Client: My target is the XisI protein from Anaerolineae: MDILKTILRGEVQKYAAGGRGANVLLFAILDDEQGIYAVNAVDYPQREDVAGVVILARLVGNKVVIEEDMTDKKLVDALMQRGILRDQIILAYEAEPIPDADQFELDV

My starting minibinder is: DEVIVFYRESEYDGREYLNVFIFRVGDDEEVLVEINYRQDEDGNPDLNIYLLDAEELTLEDALEFAELFEYEPEEMDIDEAIEFLKEEFGIEL

Consultant: None of these binders has been made or tested, so every structure and binding effect here is a prediction.

Client: What happens with E34D and F65Y in the binder?

Consultant: That mutant is a predicted loss, with no reliable docking geometry. Originally, Glu34 on strand 3 forms a salt bridge with target Arg82, and Phe65 on helix 1 rests against target Ile3, Leu4 and Ile7. Aspartate may fall short, or tyrosine's hydroxyl may suit that greasy patch poorly; the pair cannot tell us which.

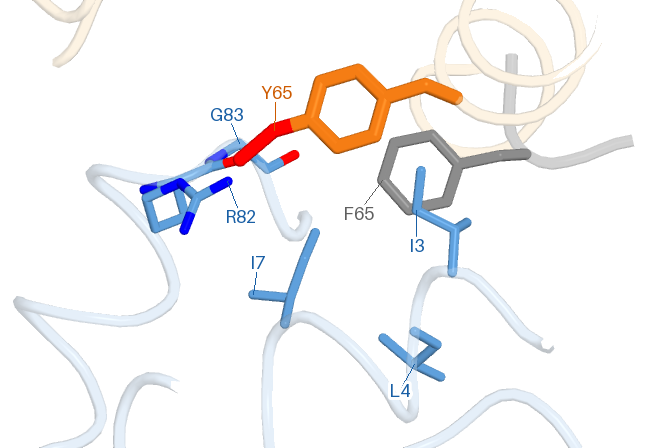
F65Y near target Ile3, Leu4 and Ile7, with the old side chain gray, the new one orange and target residues blue. Here and below, any dashes link polar atoms that lie close in one sampled model; the description keeps to bonds found in a majority of the models.

Client: What about Y17L, on strand 2?

Consultant: Predicted binding is stronger, so this becomes the incumbent. Leucine lies against target Gln81 as tyrosine did, and binder Tyr12 gains contact with target Asp77. The smaller side chain may let its neighbor settle closer.

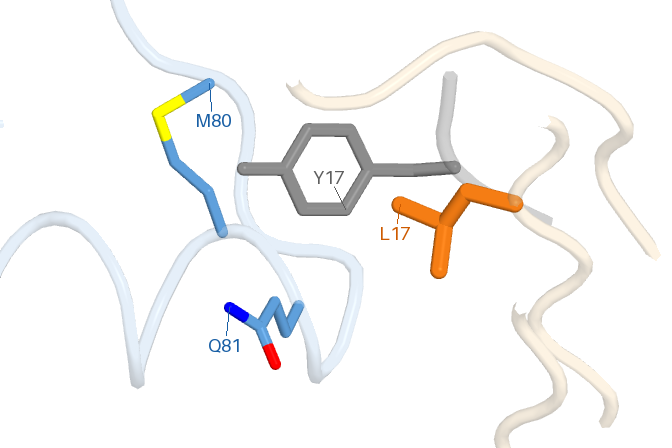
Y17L beside target Met80 and Gln81.

Client: And R8Y, on strand 1?

Consultant: It scores far below the incumbent. Tyrosine keeps arginine's hydrogen bond to the target's Gly83 backbone but loses the packing against Gly83 and Leu85. Binder Asn19 and Tyr50 also lose their hydrogen bonds, suggesting that the rigid ring disturbs the wider fit.

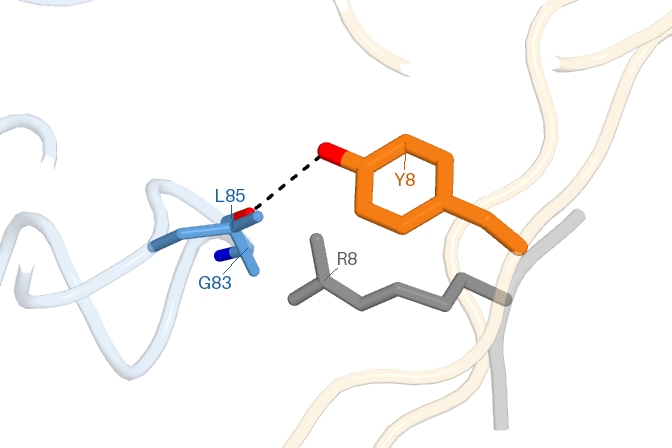
R8Y with target Gly83 and Leu85.

Client: How does F69I fare, on helix 1?

Consultant: It is predicted to destabilize the complex. Phenylalanine nestles among target Leu4, Ile84, Leu85 and Gln88, whereas isoleucine only grazes the site. Its shorter, branched shape may lack the reach, and new contacts elsewhere do not compensate.

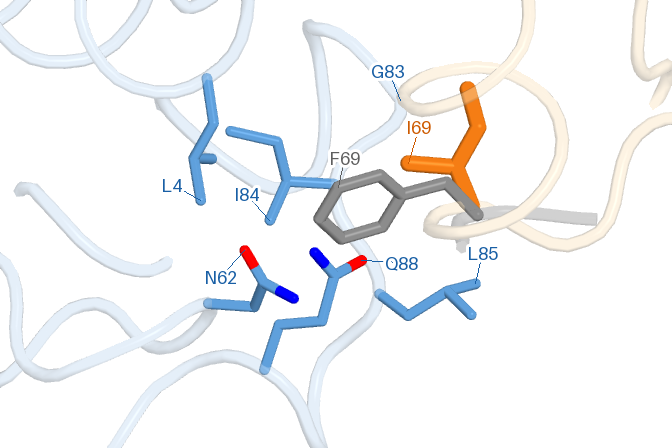
F69I near target Leu4, Ile84, Leu85 and Gln88.

Client: Suppose we combine L57I and A62V?

Consultant: That is a predicted gain, and both swaps carry forward. In a binder loop, Ile57 keeps leucine's contact with target Ile3 and trades Asp2 for Thr6. On helix 1, Val62 presses against that same Ile3, which alanine hardly reached. Fuller hydrophobic enclosure is a plausible reason, though neither swap is isolated.

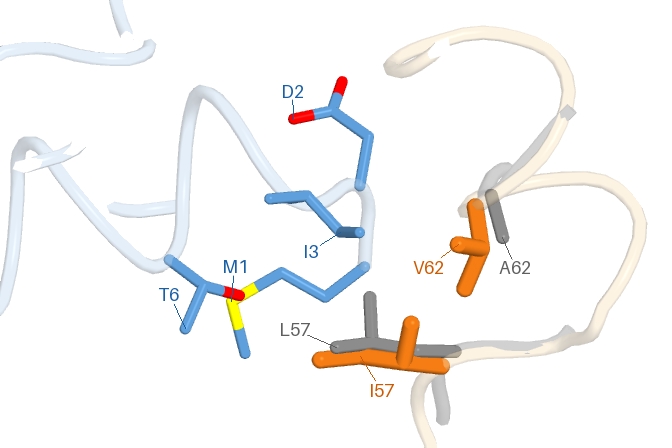
L57I and A62V around target Asp2, Ile3 and Thr6.

Client: What do R8F, E56I and F65R do?

Consultant: Predicted binding is much weaker, and the binder's placement becomes uncertain. Phenylalanine cannot supply Arg8's hydrogen bond to target Gly83, and Arg65 brings charge to a hydrophobic patch. Loop residue Glu56 bonds to target Met1 backbone to backbone, which isoleucine could in principle preserve. The blame cannot be apportioned.

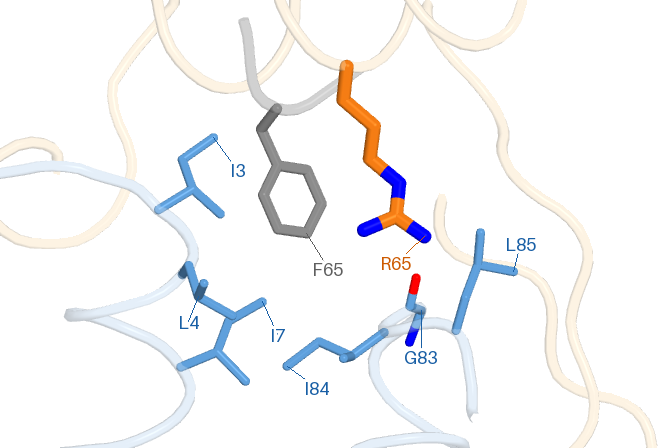
F65R laid onto the earlier design's pose, near target Ile3, Leu4 and Ile7.

Client: How about Y12L with E74S?

Consultant: The mutant scores level with the incumbent, which stays. On strand 1, Tyr12 hydrogen-bonds to target Asp77 and touches Met80; leucine gives up that bond and lies against Met80 and Gln81, apparently an adequate substitute. Position 74, on strand 5, makes no lasting contact either way.

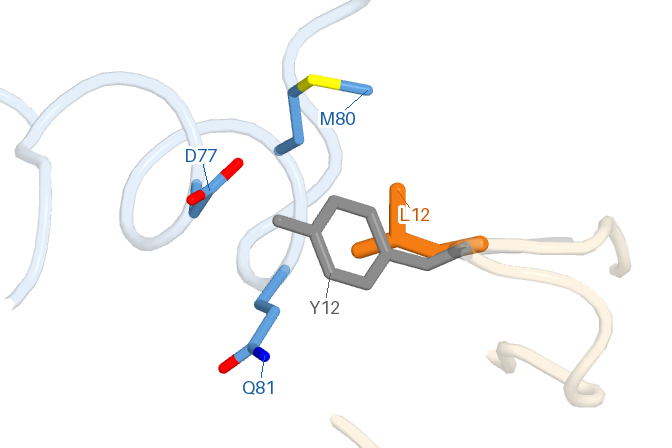
Y12L beside target Asp77, Met80 and Gln81.

Client: And Y50E together with Y71F?

Consultant: They give a large predicted loss. On strand 4, Tyr50 hydrogen-bonds to target Lys14 and leans on Arg82. Glutamate forms salt bridges with both, yet binder contacts with target Ile3, Leu4 and Thr6 slip. Charge pairing may not replace the ring's packing, although the loop swap at 71, which removes a hydroxyl near target Gly83, could also contribute.

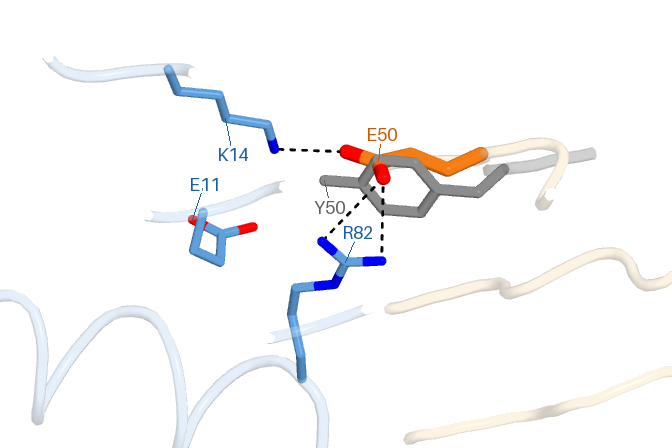
Y50E with target Glu11, Lys14 and Arg82.

Client: What comes of N19D, E34L and Y50K?

Consultant: They are predicted to destabilize the complex severely, leaving no trustworthy pose. Asn19, on strand 2, hydrogen-bonds to the target's Gln81 backbone, probably as a donor, a role aspartate cannot fill. Leu34 cannot form the salt bridge to target Arg82, and Lys50 would bring positive charge toward target Lys14 and Arg82. Any of these could matter.

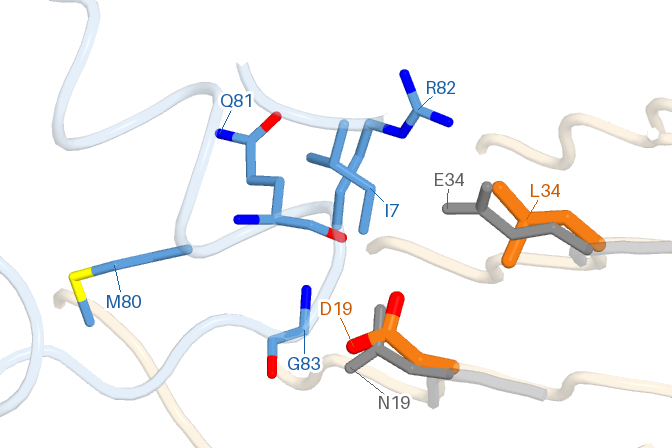
N19D and E34L laid onto the earlier design's pose, near target Gln81, Arg82 and Gly83.

Client: Does R38I, on strand 3, change anything?

Consultant: Predicted binding is essentially unchanged, so Arg38 stays. Isoleucine still touches target Gln81 without arginine's hydrogen bond, which suggests that bond is worth little.

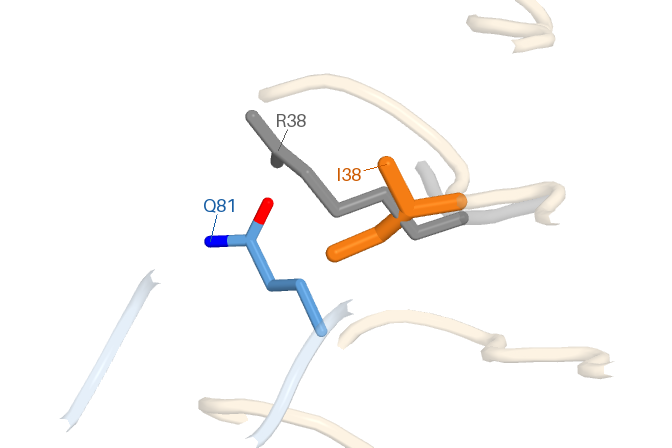
R38I beside target Gln81.

Client: What about L18V, E55A and F69Q?

Consultant: This mutant scores above the incumbent and replaces it. Gln69 gives up the ring's contacts with target Leu4 and Gln88, stays against Ile84 and hydrogen-bonds to the Leu85 backbone. Binder Phe65 now reaches target Ile84, and binder Tyr71 bonds to the target's Gly83 backbone. Glutamine offers reach and a polar tip that isoleucine lacks, which may suit this loop. Positions 18, on strand 2, and 55, in a loop, have no persistent target contact, but indirect contributions remain possible.

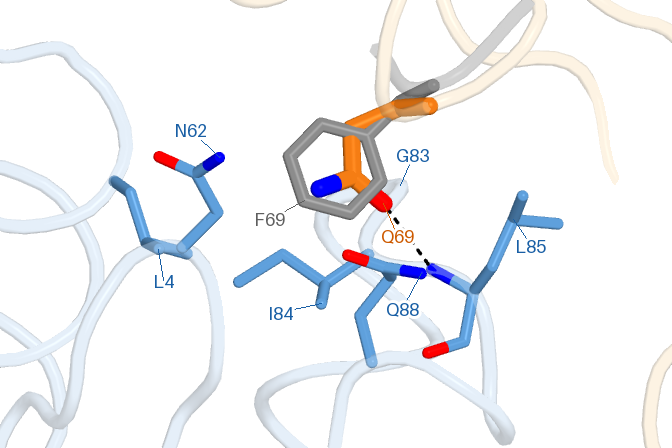
F69Q near target Leu4, Ile84, Leu85 and Gln88.

Client: And F23Y, on strand 2?

Consultant: There is no real predicted change, and it is not kept. Neither ring engages the target steadily, so the added hydroxyl has no evident partner there.

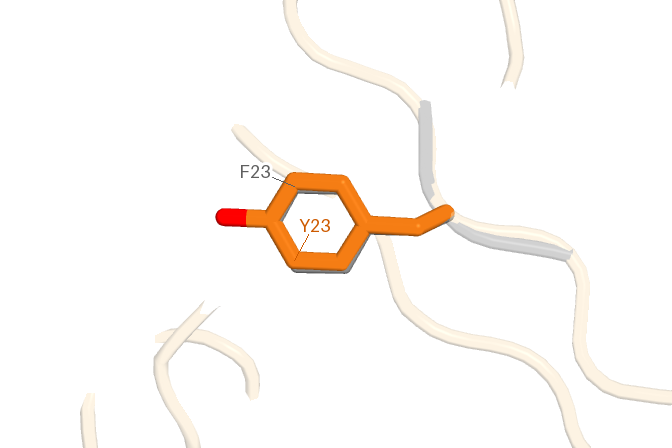
F23Y, with no target residue close enough to draw.

Client: How do E16P and R38E fare?

Consultant: They score about even with the incumbent, which stands. Position 16, on strand 2, stays off the interface. Arg38 now only brushes target Gln81, and glutamate rests against it. That partner is uncharged, which may explain why reversing the charge is tolerated.

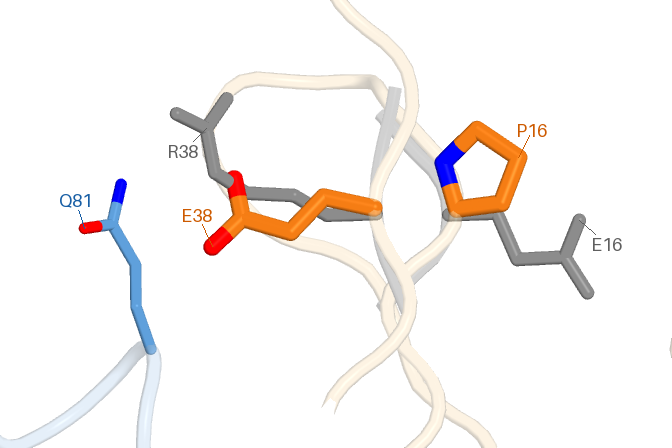
R38E and E16P, with target Gln81.

Client: What if Y12L comes with the loop swaps E30K and E70R?

Consultant: Predicted binding holds steady, so none is adopted. Leu12 again loses the bond to target Asp77 while touching Met80 and Gln81. Arg70 adds a salt bridge to target Asp87, but binder Asp13 comes near the like-charged target Asp77. Position 30 has no stable contact. Small effects may be cancelling.

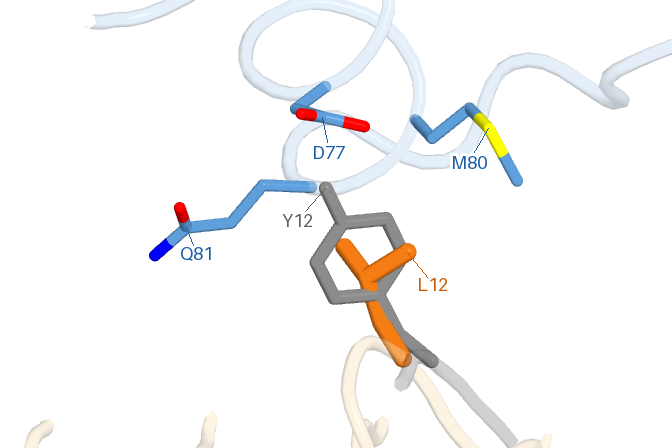
Y12L near target Asp77, Met80 and Gln81.

Client: What does R8L do?

Consultant: It brings a large predicted loss, with no dependable binding pose. Leucine cannot hydrogen-bond to the target's Gly83 backbone. Since tyrosine keeps that bond and also fares badly, the site seems to need both arginine's polar tip and its long, flexible stem against Gly83 and Leu85.

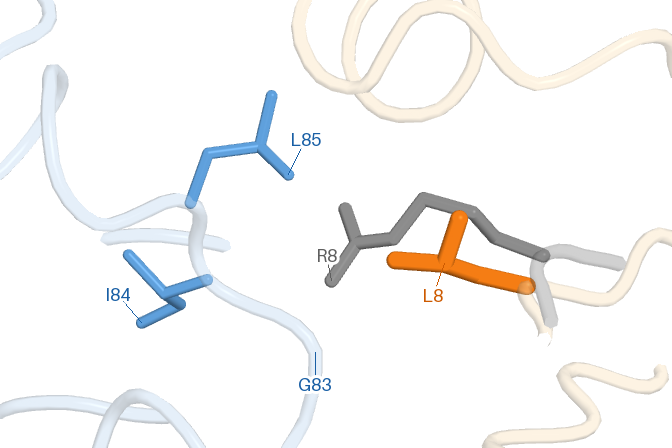
R8L near target Gly83, Ile84 and Leu85.

Client: And E70R alone?

Consultant: It is predicted neither to stabilize nor to destabilize the complex, so Glu70 stays. Both side chains lie against target Leu85, and arginine adds the salt bridge to Asp87. If that bridge is exposed, competition from water could explain its small value.

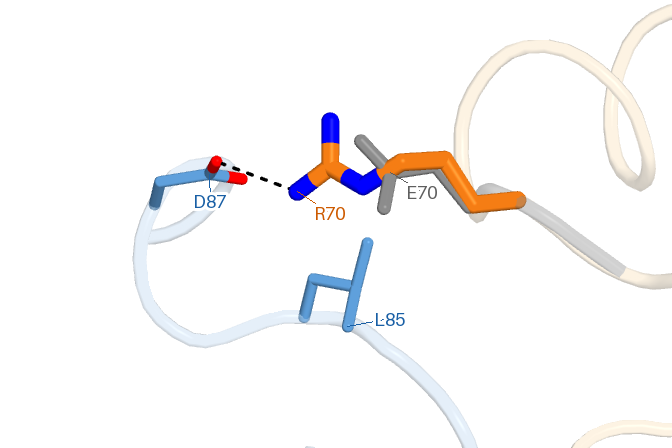
E70R with target Leu85 and Asp87.

Client: What if E34S accompanies E70R?

Consultant: Predicted binding is weaker. Arg70 still pairs with target Asp87, but short, uncharged Ser34 scarcely reaches target Arg82, and that salt bridge disappears. Because E70R alone is neutral, the loss points to position 34.

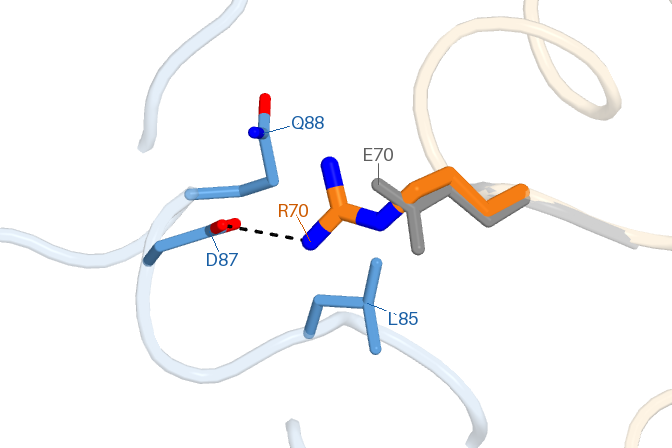
E70R near target Leu85, Asp87 and Gln88.

Client: How about E30K, N48D and Y50E?

Consultant: The mutant scores below the incumbent. Glu50 replaces tyrosine's hydrogen bond to target Lys14 with a salt bridge and still touches Arg82, but sits near the target's negative Glu11. Asp48, on strand 4, makes only glancing contact with Arg82, where asparagine had none, and Lys30 stays clear. Both mutants carrying Glu50 lose, which implicates it without isolating it.

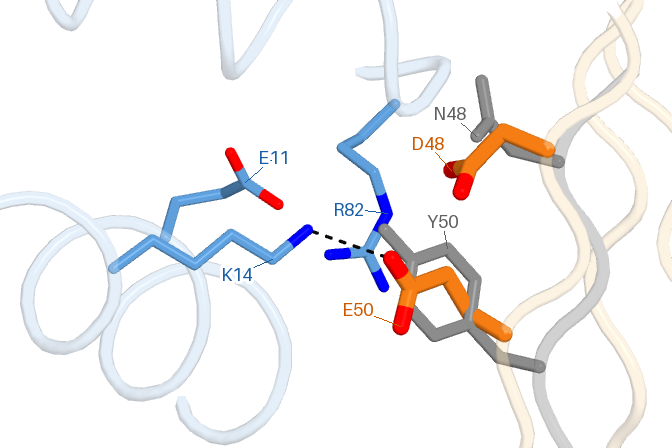
Y50E and N48D near target Glu11, Lys14 and Arg82.

Client: And E34S, R38E and F89Y?

Consultant: Together they are a predicted loss. Ser34 again forfeits the salt bridge to target Arg82. Position 38 skims target Gln81 before and after, and position 89, on helix 2, is off the interface. With R38E tolerated earlier, E34S is the likeliest cause.

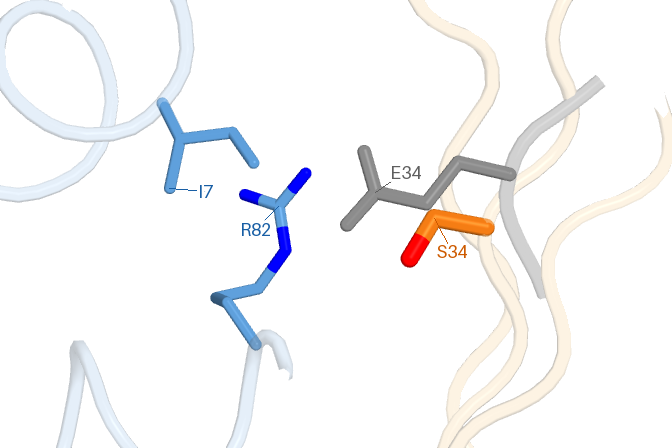
E34S near target Ile7 and Arg82.

Client: Which design comes out best overall?

Consultant: The one carrying Y17L, L18V, E55A, L57I, A62V and F69Q. Its predicted binding is far stronger than the starting design's, and its interface is modelled with confidence.

Its sequence is: DEVIVFYRESEYDGRELVNVFIFRVGDDEEVLVEINYRQDEDGNPDLNIYLLDAAEITLEDVLEFAELQEYEPEEMDIDEAIEFLKEEFGIEL

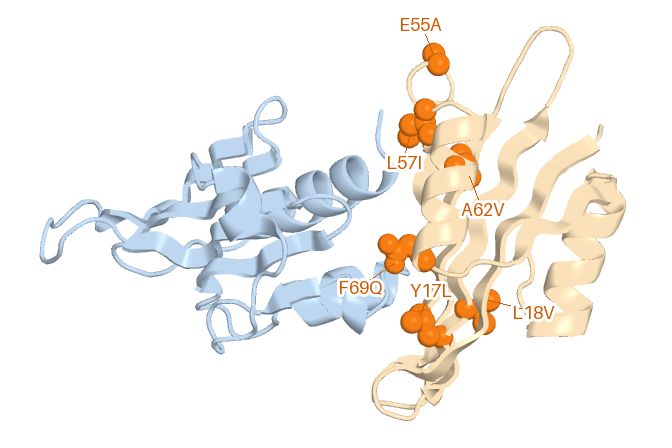
The final complex, with the target pale blue, the binder pale orange and side chains that differ from the start as orange spheres.

Client: So what does this target want from a binder?

Consultant: The predictions favor hydrophobic cover for the target's helical Ile3, Leu4 and Ile7. Binder Phe21, Ile57, Val62 and Phe65 surround Ile3, with Phe65 spanning the rest of the patch.

They also favor hydrogen bonds to the target's backbone from Gln81 to Leu85, supplied by binder Arg8, Asn19, Gln69 and Tyr71, with compact Leu17 against the Gln81 side chain. Target Arg82 is best served by a full-length acid, binder Glu34, and by the ring of binder Tyr50, which also bonds to target Lys14.

Binder positions 12, 38 and 70 appear tolerant, and an extra salt bridge is no guarantee of a predicted gain. The predictions argue against replacing Arg8, shortening or neutralizing Glu34, or putting isoleucine at 69. On evidence from combined swaps only, they also discourage charge at 19, 50 or 65, and tyrosine at 65.